# Mutating a nanobody at the surface of a peptidylprolyl isomerase

The site on this peptidylprolyl isomerase posed a problem of mixed chemistry. Aromatic and aliphatic side chains lay among aspartates, arginines and a lysine, spread over strands, loops and a short helix. A binder had to cover the greasy patches while leaving nearby charges with either water or a partner.

Target sequence: MRFFTLFSVALTSLLSTSALAAEEVKPNGLKIEVTHEVKCNRPTKNGDNIEMHYSGYLLDGTKFDASYDRGSPLTFKLGTGRVIKGWDQGLQDMCIGEKRKLTIPPSLAYGQRAVGPIPAGSTLVFDTELVAISGVPKEDL

Starting nanobody (VHH): QVQLQESGGGLVQAGGSLRLSCAASGSVPFFDFLTWYRQAPGKQREWVATMSSSGRTHYASSVEGRFTLSRDNAKNTVYLQMNSLKPEDTAVYYCNLLVGDEEYWGQGTQVTVSS

A model of the two together, with the target as the first chain:
């Protein structure tokens, strides 16, 4: 009869697994964590001009860039190689107002190239927020 | 096609100052990084300073406190202010622009610091 206490532990584990729906690790090593979910009928797709707020970090937590320092989001055409591959892949199917944490292996970032404060072979971490898609109104779902 | 043009190099005495310019022309949307490199004769190219797309600046330890990056967005130009110049700063200075996988180089500008 002491085994009924284990069912209570199982119920609490269901609450802890809600974060599972917010994370994906692709076969190429790209990790996508939805940190603020938004539902929409018109998410991002290739060819969209999107406005993105971000903060970029090394794995040790060193911040190397942030759109907030400029006070405006970065605007670019998604899926066209205007940004690193991890961004072009990791910002797909994203709703306006959604936030994601991207963990990007070097093969999807700058590879073995050292770039200013970014050492060769660096994995990069980005906190991202989709501010807008050009020509697409924000949805009130 | 992006084209980069460095200017402002020259001959200066030790302790002097120069301001280098890197002007971008063509269709320049944004960049991941704008970087100054330098190369002295017979040496490998070395990193000097980098400006991120947000305007955050980063410096090699050999120049920190002496060199300052700034930007004039209206002119599509990044400046490298070089103060307290030393003979070891003598090099060809190159401007580099990184946009995703695309890399653009200027022709270089000679800086010579006499003792």
């Amino acid at each position: 009869m002491r085994f009924f206490t284990l069912f209570s532990v199982a119920l609490t584990s269901l609450l802890s697994t809600s974060a599972l729906a917010a994370e994906e690790v692709k076969p190429n090593g790209l990790k996508i964590e939805v940190t603020h979910e938004v539902k929409c009928n018109r998410p991002t797709k290739n060819g969209d001009n999107i406005e993105m707020h971000y903060s970029g970090y090394l794995l040790d937590g060193t911040k190397f860039d942030a759109s907030y320092d400029r006070g405006s989001p970065l605007t670019f055409k998604l899926g066209t190689g205007r940004v690193i591959k991890g961004w072009d892949q990791g910002l797909q199917d994203m709703c306006i107002g959604e936030k994601r944490k991207l963990t990007i292996p070097p093969s999807l970032a700058y590879g073995q190239r050292a770039v200013g404060p970014i050492p060769a072979g660096s994995t990069l971490v980005f906190d991202t927020e989709l501010v807008a898609i050009s020509g697409v109104p924000k949805e009130d779902l | 096609q992006v084209q980069l043009q460095e200017s402002g190099g020259g001959l200066v005495q030790a302790g002097g100052s120069l301001r280098l310019s890197c002007a971008a022309s063509g269709s320049v949307p944004f960049f991941d990084f704008l970087t100054w490199y330098r190369q002295a004769p017979g040496k490998q190219r070395e990193w000097v300073a980098t400006m991120s797309s947000s305007g955050r600046t980063h410096y090699a330890s050999s120049v920190e406190g002496r060199f300052t990056l700034s930007r004039d967005n209206a002119k599509n130009t990044v400046y490298l202010q070089m103060n307290s110049l030393k003979p070891e700063d003598t090099a060809v200075y190159y401007c580099n622009l990184l946009v995703g996988d695309e890399e653009y180089w200027g022709q270089g500008t000679q800086v010579t610091v006499s003792s």

All structures were computed, and every effect reported here rests on a model's assessment of the interface, not on measurement. Residues are numbered sequentially along each chain, with no antibody numbering scheme. Each candidate was built on the baseline, the best design up to that point, and compared with it. Mutations always refer to the binder.

## R56V, G100E and E103Y

In the starting design, R56 in CDR2 formed a salt bridge with target D69 and lay against target K63 and F64. In CDR3, G100 grazed the target's G81–I84 loop and Y110, while E103 paired with target R113.

The triple mutant was predicted to bind far more weakly and was discarded. It could not be placed reliably on the target. Removing salt bridges and putting a charge where glycine had been were both plausible causes, but this candidate could not separate them.

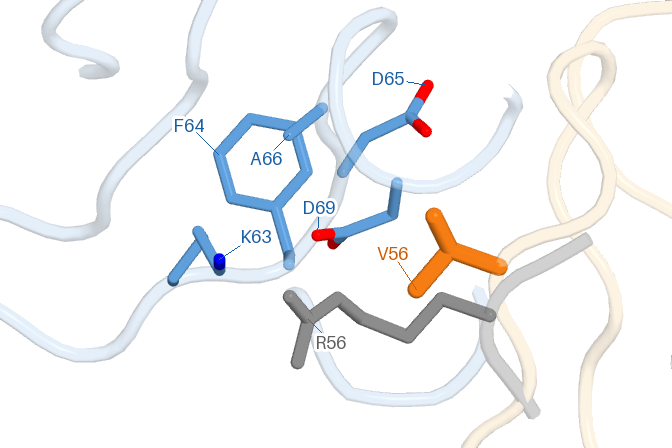
R56V near target K63, F64, D65, A66 and D69, with the old side chain in gray, the new one in orange and target residues in blue. Here and below, any dashes link polar atoms that lie close in one sampled model; only those that persist from model to model count as bonds in the text.

## S54T

Binder S54 in CDR2 hydrogen-bonded to target D65 through both backbone and side chain, and also to the backbone of target A66. Threonine kept the hydroxyl and added a methyl group.

This small addition was predicted to be very harmful. No dependable bound arrangement emerged, suggesting that the closely fitted turn had no room for a branch on the beta carbon.

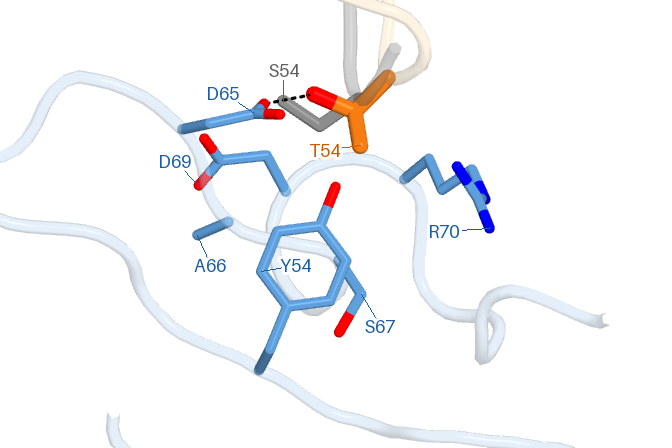
S54T beside target Y54, D65, A66, D69 and R70.

## N96I

N96, at the base of CDR3, had no persistent contact with the target. Its replacement by isoleucine was predicted to weaken binding, and the baseline stood.

I96 did not engage the target either, although binder E103 gained packing against target R113. The contacts did not explain the loss; an indirect effect on the shape of CDR3 was one possibility.

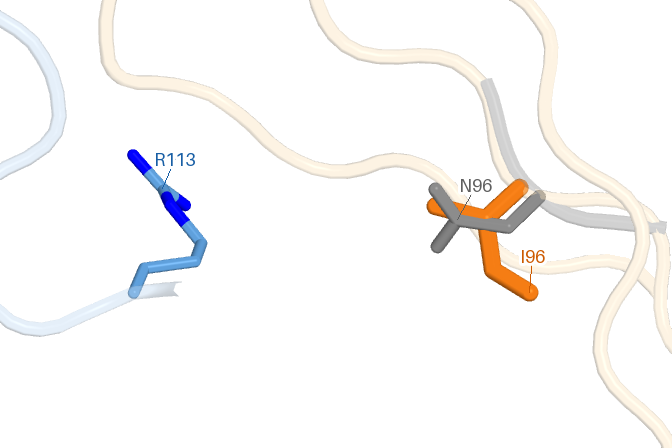
N96I, shown with target R113.

## G100D

This candidate changed only G100, the glycine that skimmed target G81, R82, V83, I84 and Y110. Much weaker binding was predicted, and the model found no convincing complex.

Despite the nearby arginine, a carboxylate here would probably have been crowded against nonpolar side chains and stripped of water. G100E might have suffered likewise in the earlier triple mutant.

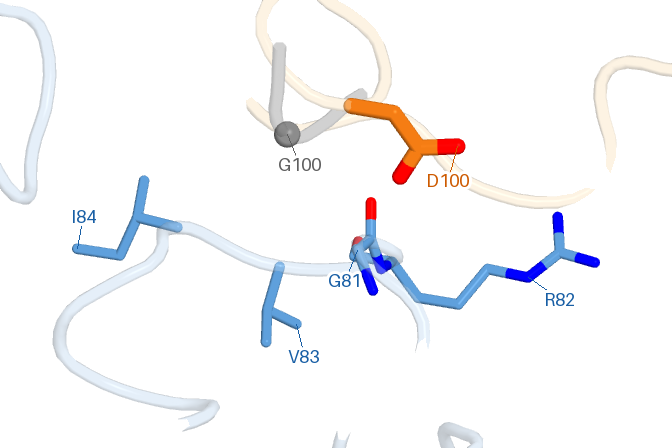
G100D next to target G81, R82, V83 and I84.

## F33L, N96Y and V99A

F33 in CDR1 sat among target F64, Y110, V115 and I118. N96 lacked a stable contact, and V99 in CDR3 only brushed target G81 and R82.

Together, the mutations were predicted to be harmful, so none was kept. L33 retained Y110, V115 and I118 but lost F64, and binder D32 stopped packing against target Y110. Y96 lightly met target R113 and V115, while A99 remained as peripheral as the valine. Poorer filling of the hydrophobic patch was a possible cause, though the mutations were not tested apart here.

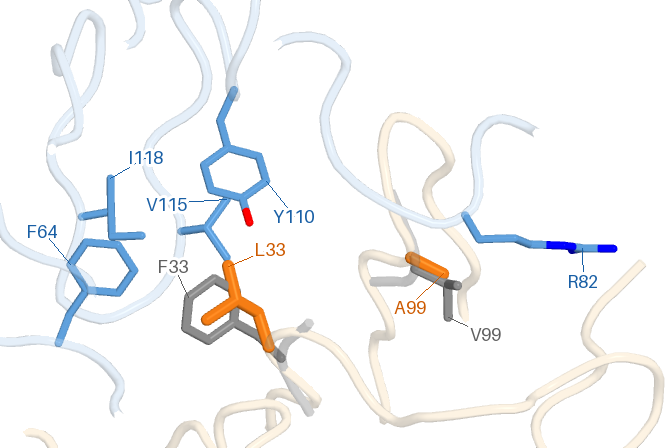
F33L and V99A with target F64, R82, Y110, V115 and I118.

## P29Y

P29 in CDR1 made only glancing contact with target R82. With tyrosine there, predicted binding was essentially unchanged, and the proline stayed.

Y29 found no lasting partner, while elsewhere binder L98 picked up contact with target R113. The position apparently had room for a large ring but nothing for it to rest on.

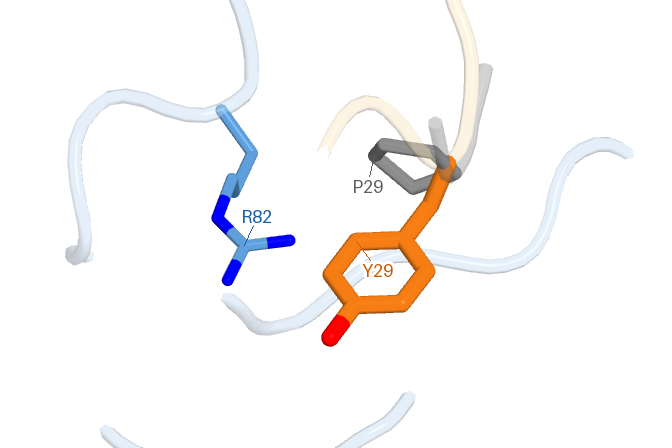
P29Y near target R82.

## F33L

Here leucine alone replaced F33, whose ring touched target F64, Y110, V115 and I118. The candidate was predicted to bind much more weakly and was set aside.

L33 held only V115, and neighbouring binder D32 lost both its hydrogen bond and its packing with target Y110. The phenyl ring seemed to fill the patch and help position CDR1, which hydrophobicity alone could not do. The milder loss in the earlier combination hinted that N96Y or V99A had partly compensated.

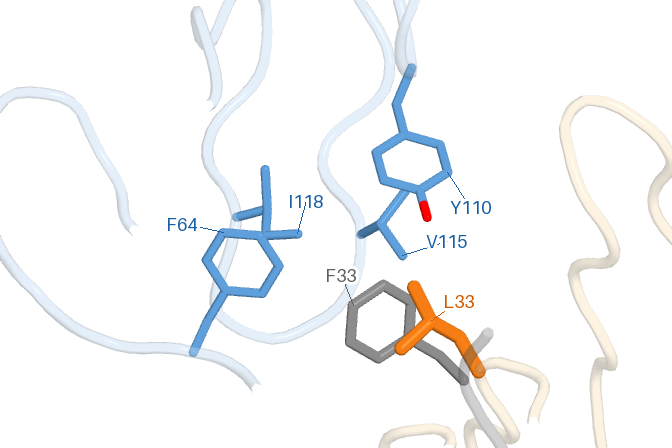
F33L among target F64, Y110, V115 and I118.

## H58F

H58 in CDR2 lay against target F64 and P117 and hydrogen-bonded to the backbone of F64. Phenylalanine was predicted to bind more tightly, and this candidate became the baseline.

F58 gave up the hydrogen bond but kept both packing partners. Between an aromatic ring and a proline, a nonpolar ring probably fitted better and cost less to desolvate than imidazole.

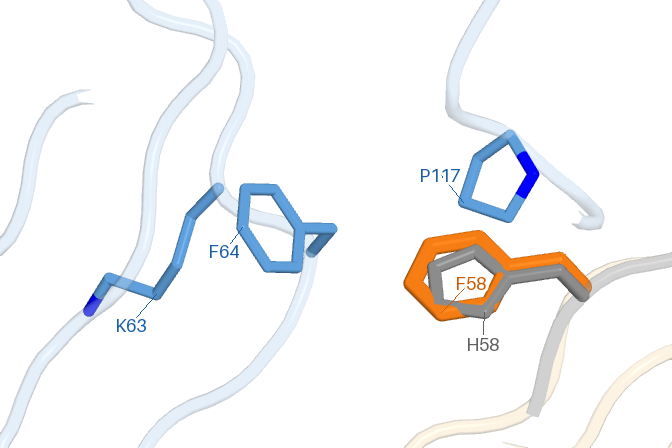
H58F beside target K63, F64 and P117.

## F30W

F30 in CDR1 covered target L74, F76, R82 and V83. Enlarging it to tryptophan was predicted to be harmless but no help, so F30 remained.

W30 kept L74, F76 and R82 and lost V83. Farther away, binder D101 met target K85, and binder E103 formed a salt bridge with target R113 that the H58F baseline had lacked. The patch appeared to accept either ring without rewarding extra size.

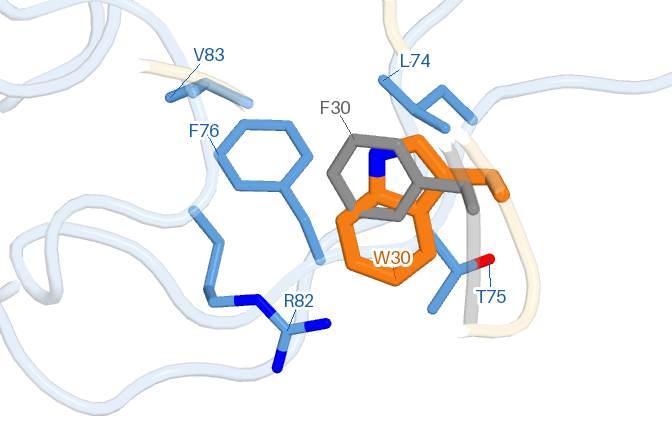
F30W against target L74, T75, F76, R82 and V83.

## F58G

Glycine removed the newly introduced ring that rested on target F64 and P117. The prediction was for far weaker binding, and F58 was retained.

The complex could no longer be modelled with confidence. Taken with the histidine and phenylalanine results, this suggested that a ring here was a major support, although glycine might also have loosened the binder's backbone.

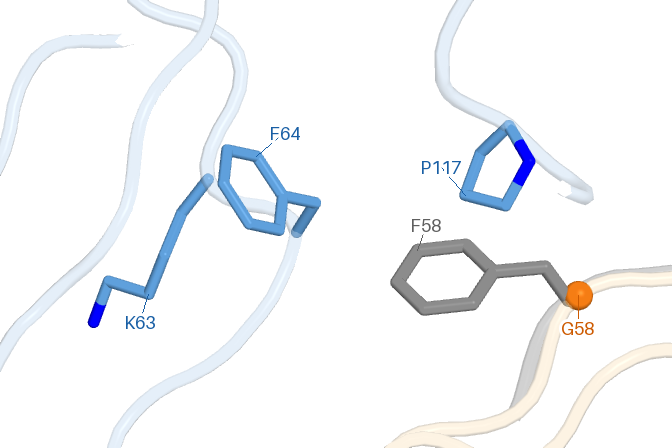
F58G with target K63, F64 and P117.

## S54I

Isoleucine replaced the serine that hydrogen-bonded to target D65 and A66. A severe loss of predicted binding followed, with no trustworthy placement of the binder.

Threonine had kept a hydroxyl and isoleucine had not, yet both fared very poorly. Their shared branching and greater bulk were the likelier explanation.

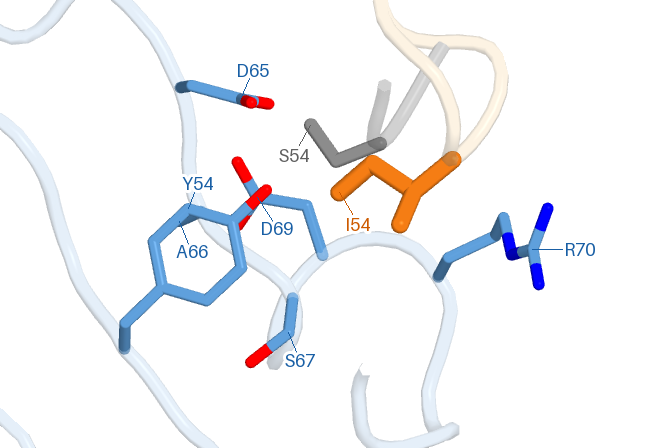
S54I near target Y54, D65, A66, D69 and R70.

## R56Q

In this baseline, R56 formed its salt bridge with target D69 and lay along target D65 and the like-charged K63. The neutral glutamine was predicted to be strongly harmful and was not kept.

Q56 made only a hydrogen bond to the backbone of target A66. Arginine's reach and pairing with D69 apparently outweighed any repulsion from K63, a reading also consistent with the candidate containing R56V.

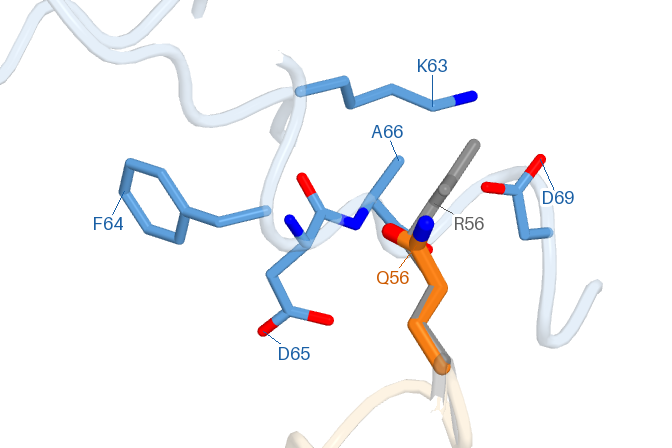
R56Q beside target K63, F64, D65, A66 and D69.

## P29D

Aspartate was placed at P29, which still only grazed target R82. The mutation was predicted to be helpful and joined H58F in the baseline.

D29 formed a salt bridge with R82. In CDR3, L98 gained contact with target R113, and E103 regained its salt bridge to the same residue. Since tyrosine had made no difference, the benefit probably came from complementary charge more than from removing proline. Unlike position 100, this edge position could presumably keep a carboxylate partly hydrated.

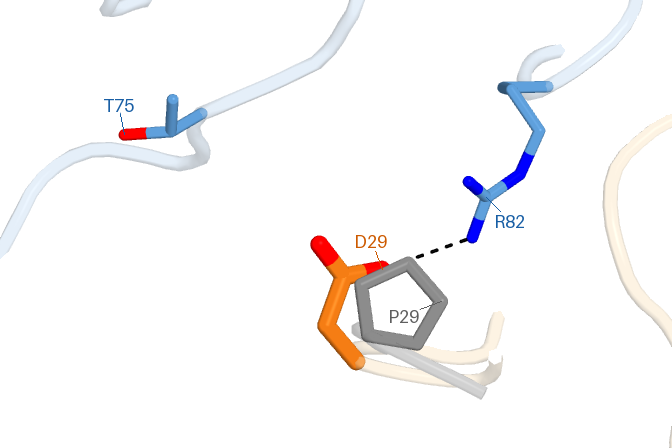
P29D with target T75 and R82.

## S53Y

By this point, S53 in CDR2 held the target through a backbone hydrogen bond to R70. Tyrosine left predicted binding about where it was, and the serine stayed.

Y53 lay against target R70 and L74, but the hydrogen bond was gone. Binder T50 gained contact with target P117, while binder L98 lost target R113. The gains and losses may simply have cancelled.

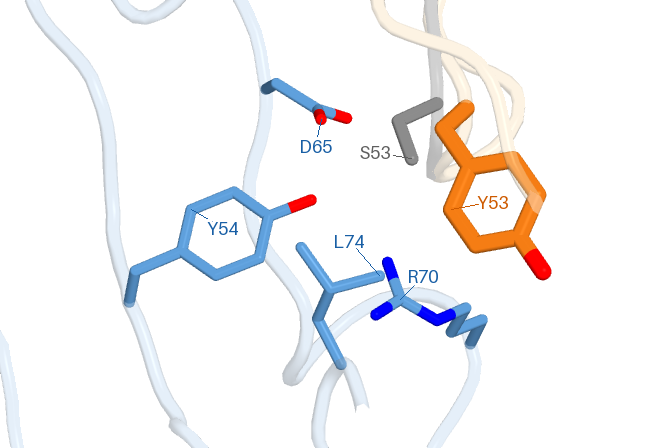
S53Y near target Y54, D65, R70 and L74.

## V28I, S54G and G100A

V28 in CDR1 made slight contact with target R82, and S54 hydrogen-bonded to target D65 and A66. G100 skirted the target's G81–I84 loop and Y110.

This combination was predicted to bind more tightly and became the baseline. I28 had no consistent target contact. G54 kept the backbone hydrogen bond to D65 and added one to the backbone of target R70. A100 settled against target V83, and binder R56 gained packing against target D69.

No single mutation could be credited. Still, the result fitted the idea that both 54 and 100 were cramped: glycine might have let CDR2 approach more closely, and a methyl group could fit where a carboxylate had not.

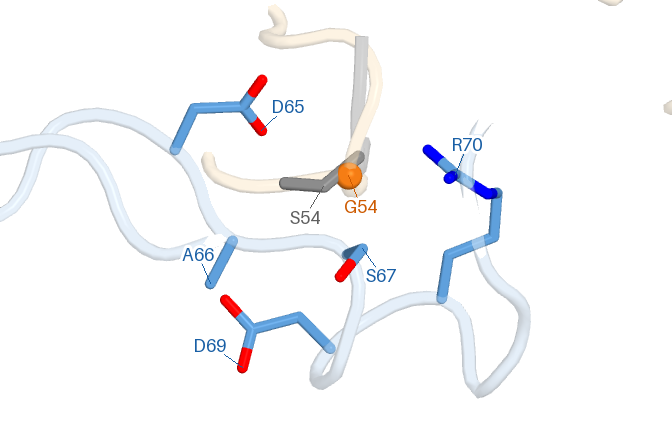
S54G beside target D65, A66, S67, D69 and R70.

## The resulting design and what the target wanted

The best design carried V28I, P29D, S54G, H58F and G100A. It was predicted to bind far more tightly than the starting nanobody, with a confidently modelled interface.

Final sequence: QVQLQESGGGLVQAGGSLRLSCAASGSIDFFDFLTWYRQAPGKQREWVATMSSGGRTFYASSVEGRFTLSRDNAKNTVYLQMNSLKPEDTAVYYCNLLVADEEYWGQGTQVTVSS

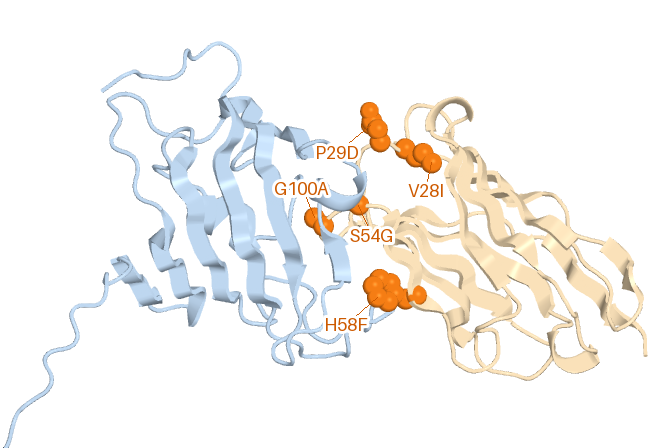
The whole final complex, with the target in pale blue, the binder in pale orange and side chains that differ from the start as orange spheres.

The predictions favored aromatic rings on the hydrophobic patches. Binder F33 spanned target F64, Y110, V115 and I118, while F58 covered target F64 and P117. At binder position 30, either phenylalanine or tryptophan suited target L74 and F76.

Around these rings, they favored matched charges: binder R56 for target D69 and binder D29 for target R82. The final model also retained hydrogen bonds from binder D32 to target Y110 and from binder S52 to target D65, plus the salt bridge from binder E103 to target R113. None of those binder residues was mutated on its own.

Small residues were preferred at the close approaches, with glycine or serine at binder position 54 and alanine or glycine at 100. The predictions argued against branched side chains at 54, an acid at 100, shrinking the rings at 33 or 58, neutralizing R56, and isoleucine at 96. Added aromatic bulk at 29, 30 or 53 was tolerated but brought no predicted gain.